# Mutating a nanobody against a TfoX N-terminal domain-containing protein

The target is a TfoX N-terminal domain-containing protein from a Bdellovibrionales bacterium.

Target sequence: MEHFLEPLMDHPSYFSKRMFGGLAIYYEDLMVLVLTETPGDREWRGTKYNFDLWNGVLICTDRDRQPGLHENFKGLVSHPVLGKWLYLPMSDSEFESTFTQLVGAIGTNSPLIGIVPGARSKKRQTKGRKKKSGRAQRR

The binder is a nanobody (VHH) of 114 residues, numbered sequentially along the chain instead of by an antibody scheme.

Starting nanobody: QVQLQESGGGLVQAGGSLRLSCAASGSIGSIKRSGWYRQAPGKQREFVAISSSTSIDYAGSVKGRFTISRDNAKNTVYLQMNSLEPEDTAVYYCNVIINLRDYWGQGTQVTVSA

Predicted complex (target, then binder):
Amino acid sequence: MEHFLEPLMDHPSYFSKRMFGGLAIYYEDLMVLVLTETPGDREWRGTKYNFDLWNGVLICTDRDRQPGLHENFKGLVSHPVLGKWLYLPMSDSEFESTFTQLVGAIGTNSPLIGIVPGARSKKRQTKGRKKKSGRAQRR
Amino acid sequence: QVQLQESGGGLVQAGGSLRLSCAASGSIGSIKRSGWYRQAPGKQREFVAISSSTSIDYAGSVKGRFTISRDNAKNTVYLQMNSLEPEDTAVYYCNVIINLRDYWGQGTQVTVSA
Repeated sequence: MEHFLEPLMDHPSYFSKRMFGGLAIYYEDLMVLVLTETPGDREWRGTKYNFDLWNGVLICTDRDRQPGLHENFKGLVSHPVLGKWLYLPMSDSEFESTFTQLVGAIGTNSPLIGIVPGARSKKRQTKGRKKKSGRAQRR
Repeated sequence: QVQLQESGGGLVQAGGSLRLSCAASGSIGSIKRSGWYRQAPGKQREFVAISSSTSIDYAGSVKGRFTISRDNAKNTVYLQMNSLEPEDTAVYYCNVIINLRDYWGQGTQVTVSA
């Protein structure tokens, strides 16, 4: 699966890091992808899926940007466990073409892909009102 | 710490224009990414326009009508909104990444009347 990343590997900001269960890919100081290569697991909390949950490409993004990714790339699904991210299962019939297109978008610094590493920071930001959010964004 | 101040919202008739501004103050650093998001009542928040140093993406519903831009000397992000439609009515939020941290504005209301 790593050979699809070759167009990015010459860039000085490219690096990868082994994580438990996957390979995290960094580009331009953001975490952009996680490659997972563990076939066979298709169930989460009693729901069975028609793709392996951990055999494919996780696209690091957020819920707000997911619609833009769906407009630009076919075959992406919401990940059943990592719901902020999108996922391209290796079983997708257009896996190679779609993965190649995702890598091209990363190489041109698409703002739809990438998150600040280690940042659960999203906070909000303004003051004065309070919006204190709850849910999945602010941790 | 960085604070975002949004301005430029308000009431406008369909077909009109508005320009939103989002000024970042506090810490000095370059904007790595910036964006505008919106949330209409009863709907999920969605991206409107987002940019990096080399690339811009727009939601399909605003493409050709809205333009994101920025002034790095003022650390300010703009959204020029033309040909406004009632469906553009929402609270608009600015987001920036500066010094590898996300910052969000408190939102500004845009209301487009028929």

The site on the target spans an acidic loop at E28 and D29, the adjoining strand residue L30, a helical face from D64 to N72, and a stretch from T108 to V116 that is mostly loop. The nanobody meets it with all three CDRs and part of its framework.

All structures and binding outcomes here are computed predictions, with no assay behind them. Each candidate is compared with the parent sequence, meaning the best design up to that point.

## L100V

Replacing the CDR3 leucine with valine gives a poorer predicted binder. L100 rests against the target's D29, whereas the valine candidate has no reliable modelled pose. Valine is shorter and branches closer to the backbone, so it may cover this edge of the site less well in the starting design.

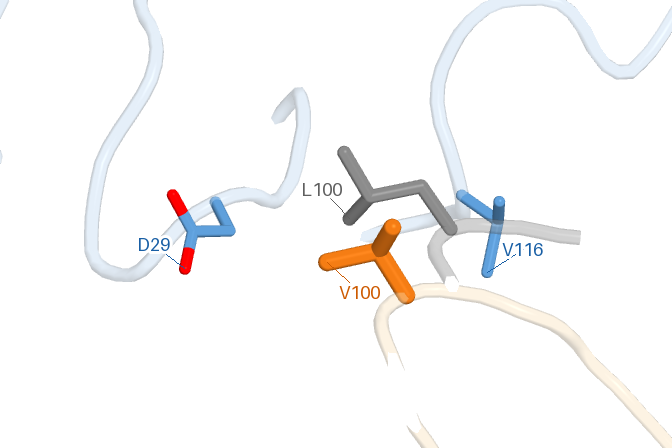
L100V beside the target's D29 and V116, with the old side chain in gray, the new one in orange and target residues in blue. These views use one predicted model apiece and draw its polar contacts as dashes; the text goes by what most predictions agree on, which may be fewer bonds.

## L100G

With glycine at the same position, computed binding goes down. No side chain remains to lie against the target's D29, and the complex cannot be modelled with confidence. Glycine also allows more backbone freedom, which could loosen CDR3.

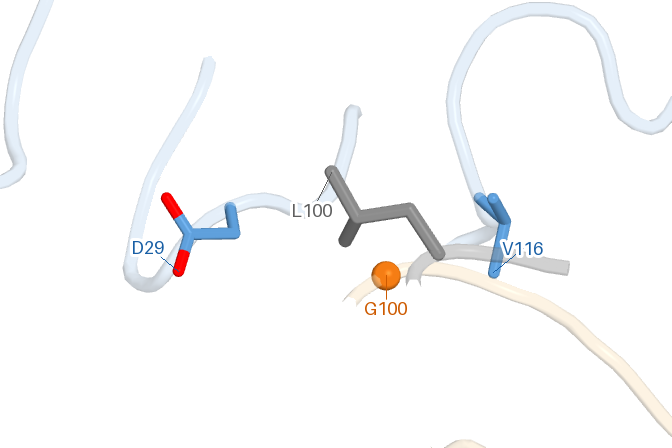
L100G shown with the target's D29 and V116.

## S55V

The predicted effect of S55V, in CDR2, is strongly negative. The serine only grazes the target's T108, N109, S110 and P111, yet the valine candidate lacks a dependable pose. Such light contacts do not explain so large a loss. One possibility is that a branched, nonpolar side chain disturbs the turn beside the nanobody's T54, which hydrogen bonds to the target backbone.

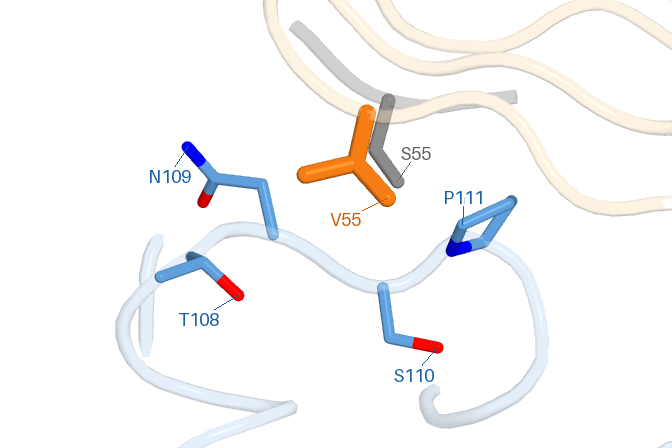
S55V next to target residues T108, N109, S110 and P111.

## R33A

Cutting this CDR1 arginine back to alanine is expected to hurt badly. R33 lies against the target's L30 and P111 and hydrogen bonds to the backbone of S110 and I113. Alanine has neither the reach nor the side-chain donors for this, and no convincing pose emerges. R33 does sit near the target's positively charged R65, but its contacts appear to be worth more than any repulsion costs.

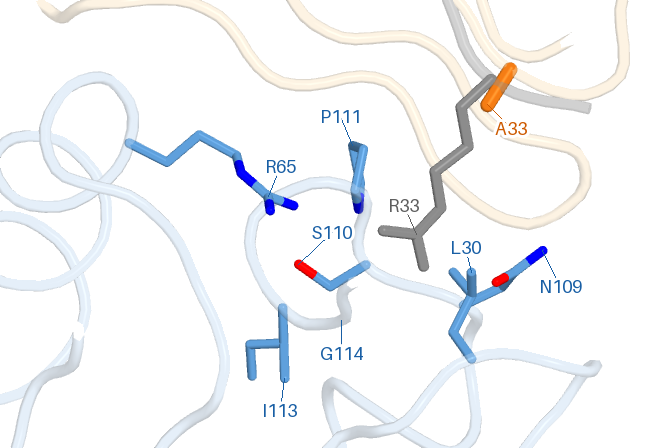
R33A overlaid on the parent's pose, with the target's L30, R65, N109, S110, P111, I113 and G114.

## D102S

D102S, in CDR3, makes a much poorer predicted binder. The aspartate has only glancing contact with the target's V116 and K122, and with serine the placement of the nanobody becomes uncertain. The contacts leave the size of the loss unexplained. The negative charge might complement the nearby lysine or help shape CDR3.

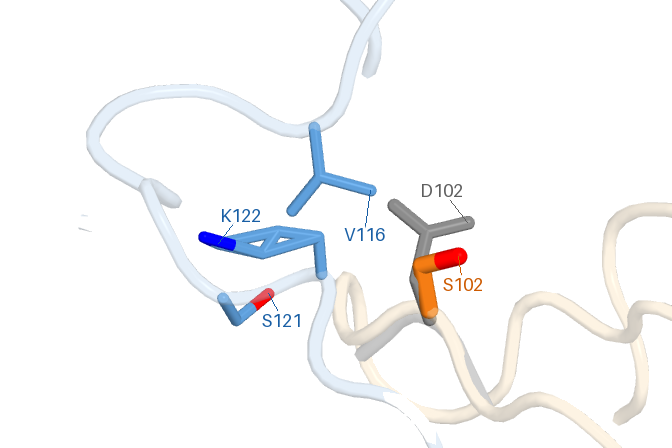
D102S overlaid on the parent's pose, near the target's V116, S121 and K122.

## D57L

Computed binding falls sharply when this CDR2 aspartate becomes leucine. D57 sits against the target's L112, so a hydrophobic replacement could seem a natural match, but the candidate yields no trustworthy pose. The position may lie at a partly exposed rim where a carboxylate is more suitable. A single hydrophobic neighbor is weak evidence that a position needs a hydrophobic residue.

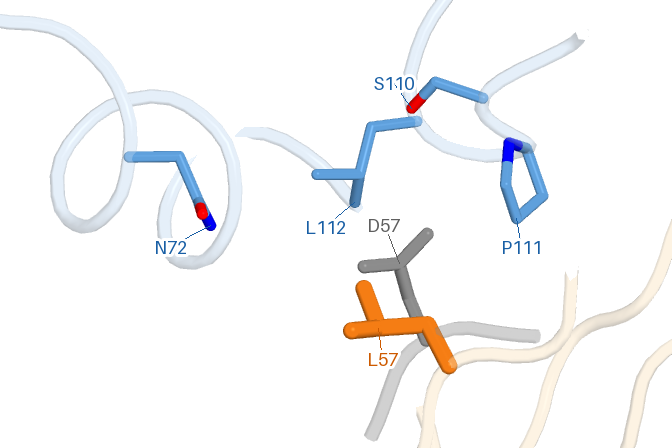
L57 and the D57 it replaces, with the target's N72, S110, P111 and L112.

## I97Y

Tyrosine at position 97 of CDR3 has a large negative predicted effect. The parent's isoleucine makes a compact nonpolar contact with the target's V116, while the tyrosine candidate cannot be placed reliably. A long, rigid ring may simply not fit the space that isoleucine fills.

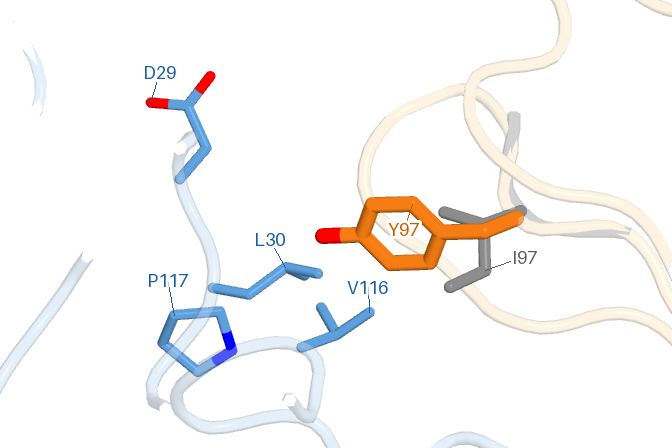
I97Y overlaid on the parent's pose, with the target's D29, L30, V116 and P117.

## R33Q

R33Q is also a far poorer predicted binder. Glutamine can donate hydrogen bonds and avoids a like charge beside the target's R65, yet it gives no well-defined complex. It is shorter than arginine and probably cannot both lie along the target's L30 and P111 and reach the backbone of S110 and I113. Polarity alone seems insufficient here.

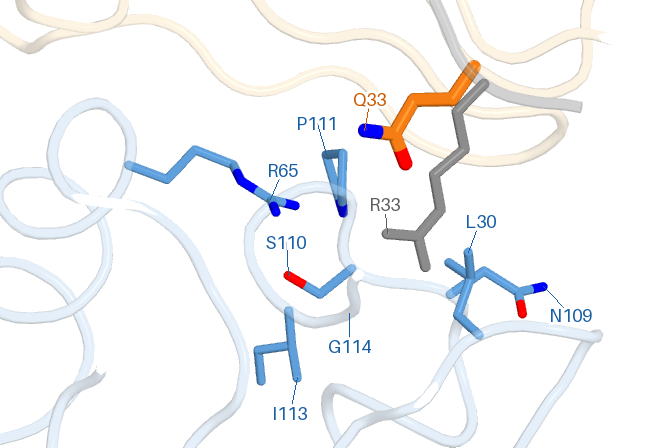
R33Q among the target's L30, R65, N109, S110, P111, I113 and G114.

## L100R

With arginine at position 100, computed binding goes up. Like the leucine before it, R100 lies against the target's D29, so its contact partner is unchanged. A long, positively charged side chain plausibly suits this acidic loop better, although no salt bridge is seen in this model. L100R is carried forward into the parent sequence.

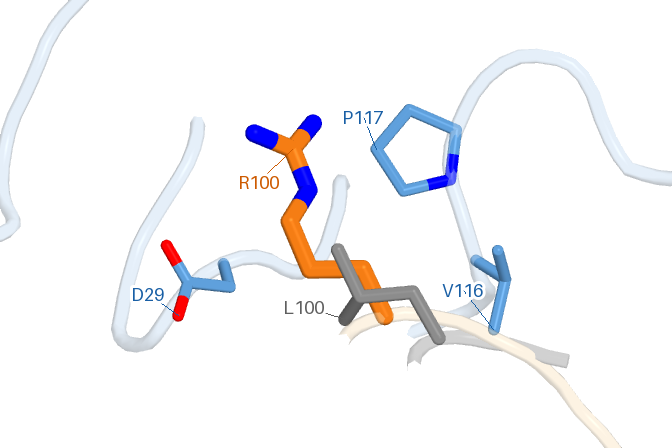
L100R beside the target's D29, V116 and P117.

## I50T

I50T, in CDR2, is expected to hurt considerably. The isoleucine nestles against the target's R65, P111 and L112, bridging the helix and the loop, and the threonine candidate has no secure pose. Threonine keeps the branched shape but is smaller and carries a hydroxyl. It likely leaves this largely nonpolar patch underfilled.

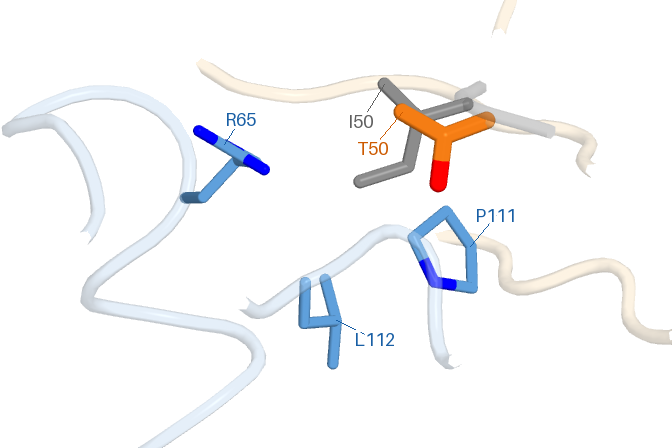
I50T with the target's R65, P111 and L112.

## D57E

Lengthening the acidic side chain at position 57 produces a better predicted binder. In the current parent, D57 touches the target's P111 and L112. Glutamate keeps those contacts and adds a hydrogen bond to the target's N72, suggesting that the extra methylene lets the carboxylate reach the helix.

Elsewhere, the nanobody's R33 gains a hydrogen bond to the backbone of the target's P111, while its I50 loses contact with the target's L112. The gain may therefore reflect several small adjustments. D57E joins L100R in the parent sequence.

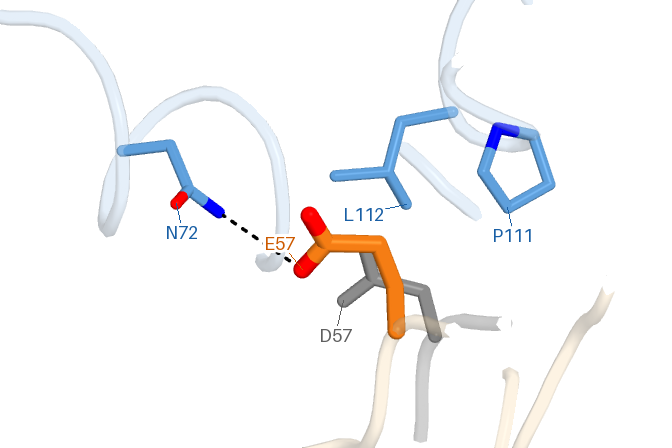
D57E near the target's N72, P111 and L112.

## S53D

The predicted effect of S53D, also in CDR2, is positive. The serine only brushes the target's N109, and the aspartate makes no persistent contact with the target. The nanobody's I50 regains its contact with the target's L112, while hydrogen bonds are lost from its R33 to the backbone of P111 and from its T54 to N109.

These changes do not clearly account for the improvement, which may come indirectly from the shape or charge of CDR2. The mutation is kept, so the parent sequence now carries S53D/D57E/L100R.

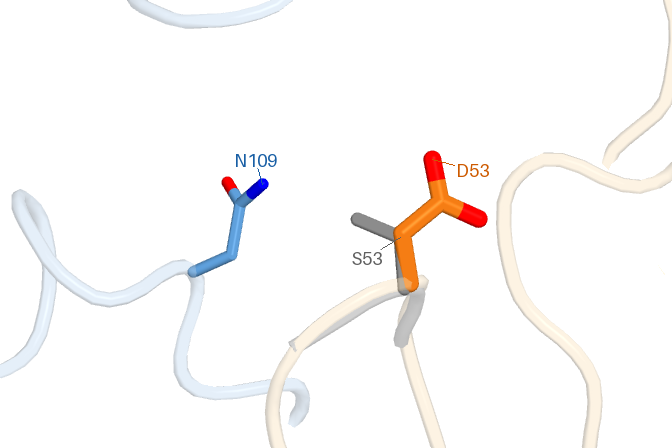
S53D shown with the target's N109.

## R100V

Changing R100 to valine leaves computed binding about the same. In this parent, the arginine both lies against the target's D29 and forms a salt bridge with it. Valine keeps the contact without the charge pairing, so the salt bridge appears dispensable here.

Valine at this position gave a poorer predicted binder in the starting design, but now supports a defined pose. Perhaps the CDR2 mutations have made the complex less dependent on position 100. A mutation's effect can depend on the rest of the sequence. The parent retains R100.

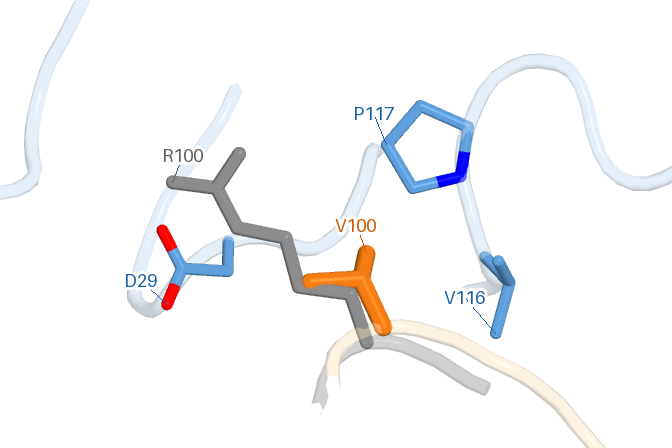
R100V beside the target's D29, V116 and P117.

## R33W

Computed binding drops steeply with tryptophan at position 33. The parent's arginine still contacts the target's L30 and P111 and hydrogen bonds to the backbone of S110 and I113, whereas the tryptophan candidate has no credible pose. Its ring offers ample surface but lacks arginine's flexibility and spread of donors. Together with alanine and glutamine, this suggests a need for arginine's particular shape and chemistry.

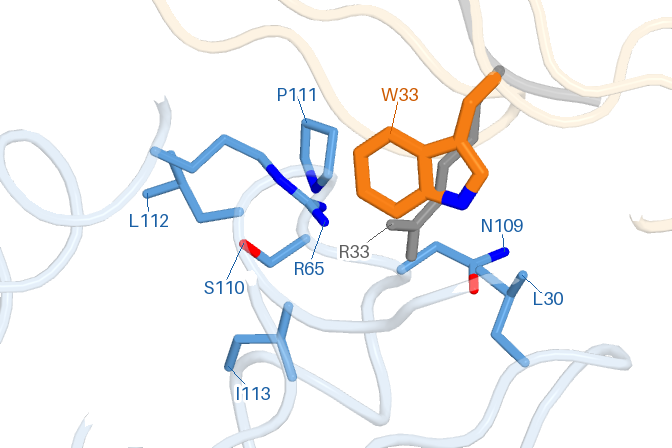
R33W overlaid on the parent's pose, with the target's L30, R65, N109, S110, P111, L112 and I113.

## I97F

Phenylalanine at position 97 makes a much poorer predicted binder. The isoleucine's contact with the target's V116 gives way to a complex that cannot be modelled reliably. Since phenylalanine lacks tyrosine's hydroxyl and also fares badly, the likelier problem for both is the size and shape of the ring.

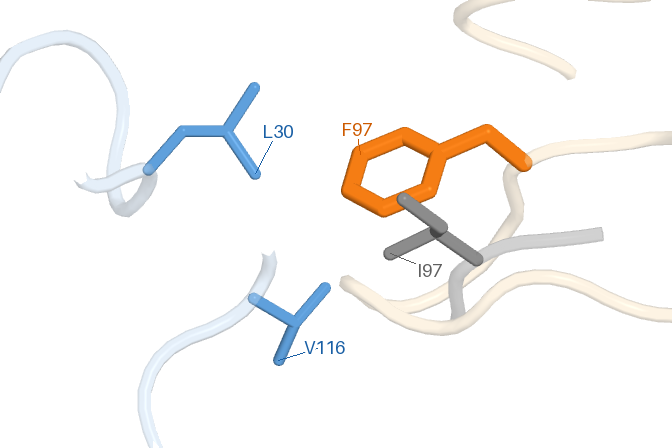
I97F with the target's L30 and V116.

## E57F

E57F is expected to hurt substantially. In this parent, E57 lies against the target's P111 and L112, and its earlier hydrogen bond to N72 is no longer evident. Phenylalanine touches all of these residues, but the nanobody shifts on the target. Framework residue F47 loses both its backbone-to-backbone hydrogen bond with the target's D64 and its contact with L112.

The ring seems to gain local contact at the expense of the wider fit. As with leucine, a hydrophobic residue serves this position worse than an acidic one. The parent sequence is unchanged.

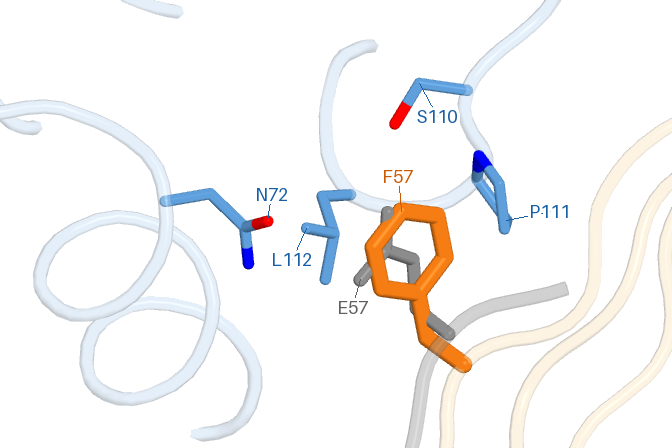
E57F among the target's N72, S110, P111 and L112.

## The resulting design

The best design carries S53D/D57E/L100R. It is a far better predicted binder than the starting nanobody, though confidence in its modelled interface is only moderate.

Final nanobody: QVQLQESGGGLVQAGGSLRLSCAASGSIGSIKRSGWYRQAPGKQREFVAISSDTSIEYAGSVKGRFTISRDNAKNTVYLQMNSLEPEDTAVYYCNVIINRRDYWGQGTQVTVSA

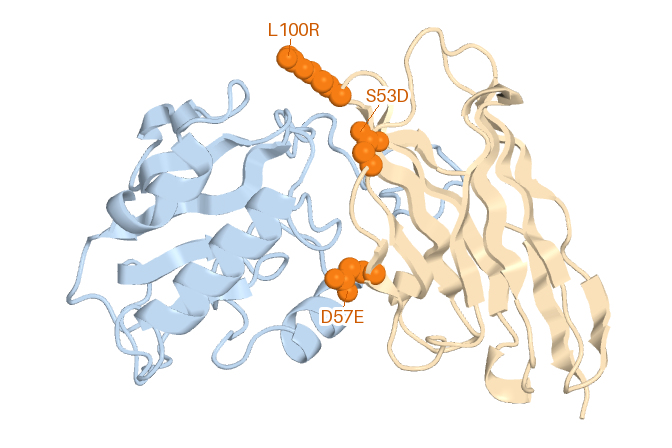
The whole final complex, with the target in pale blue, the nanobody in pale orange and the side chains changed by S53D/D57E/L100R as orange spheres.

## What this target wants from a binder

The predictions favor keeping the residues that grip the target's loop around P111. Nanobody position 33 is best served by arginine, which combines nonpolar contact with hydrogen bonds to the target backbone. Positions 50 and 97 favor isoleucine, the first against the target's R65, P111 and L112 and the second against V116.

Other supports in the final model were never mutated, so their preferences are untested. The nanobody's Y37, R45 and F47 gather around the target's D64, with R45 forming a salt bridge. Its K32 now pairs with the target's E28 instead of D29, and its S52 and T54 hydrogen bond to the backbone of the target's N109 and T108, respectively.

Around the edges, the predictions favor glutamate at nanobody position 57 and, for unclear reasons, aspartate at 53. Arginine at 100 complements the target's D29, although valine does about as well once the CDR2 mutations are present.

They disfavor alanine, glutamine or tryptophan at 33, threonine at 50, aromatic rings at 97, leucine or phenylalanine at 57, and glycine at 100 in the starting design. They also favor leaving the nanobody's S55 and D102 in place: both begin with only faint contacts, yet the replacement tried at each carries a large predicted cost.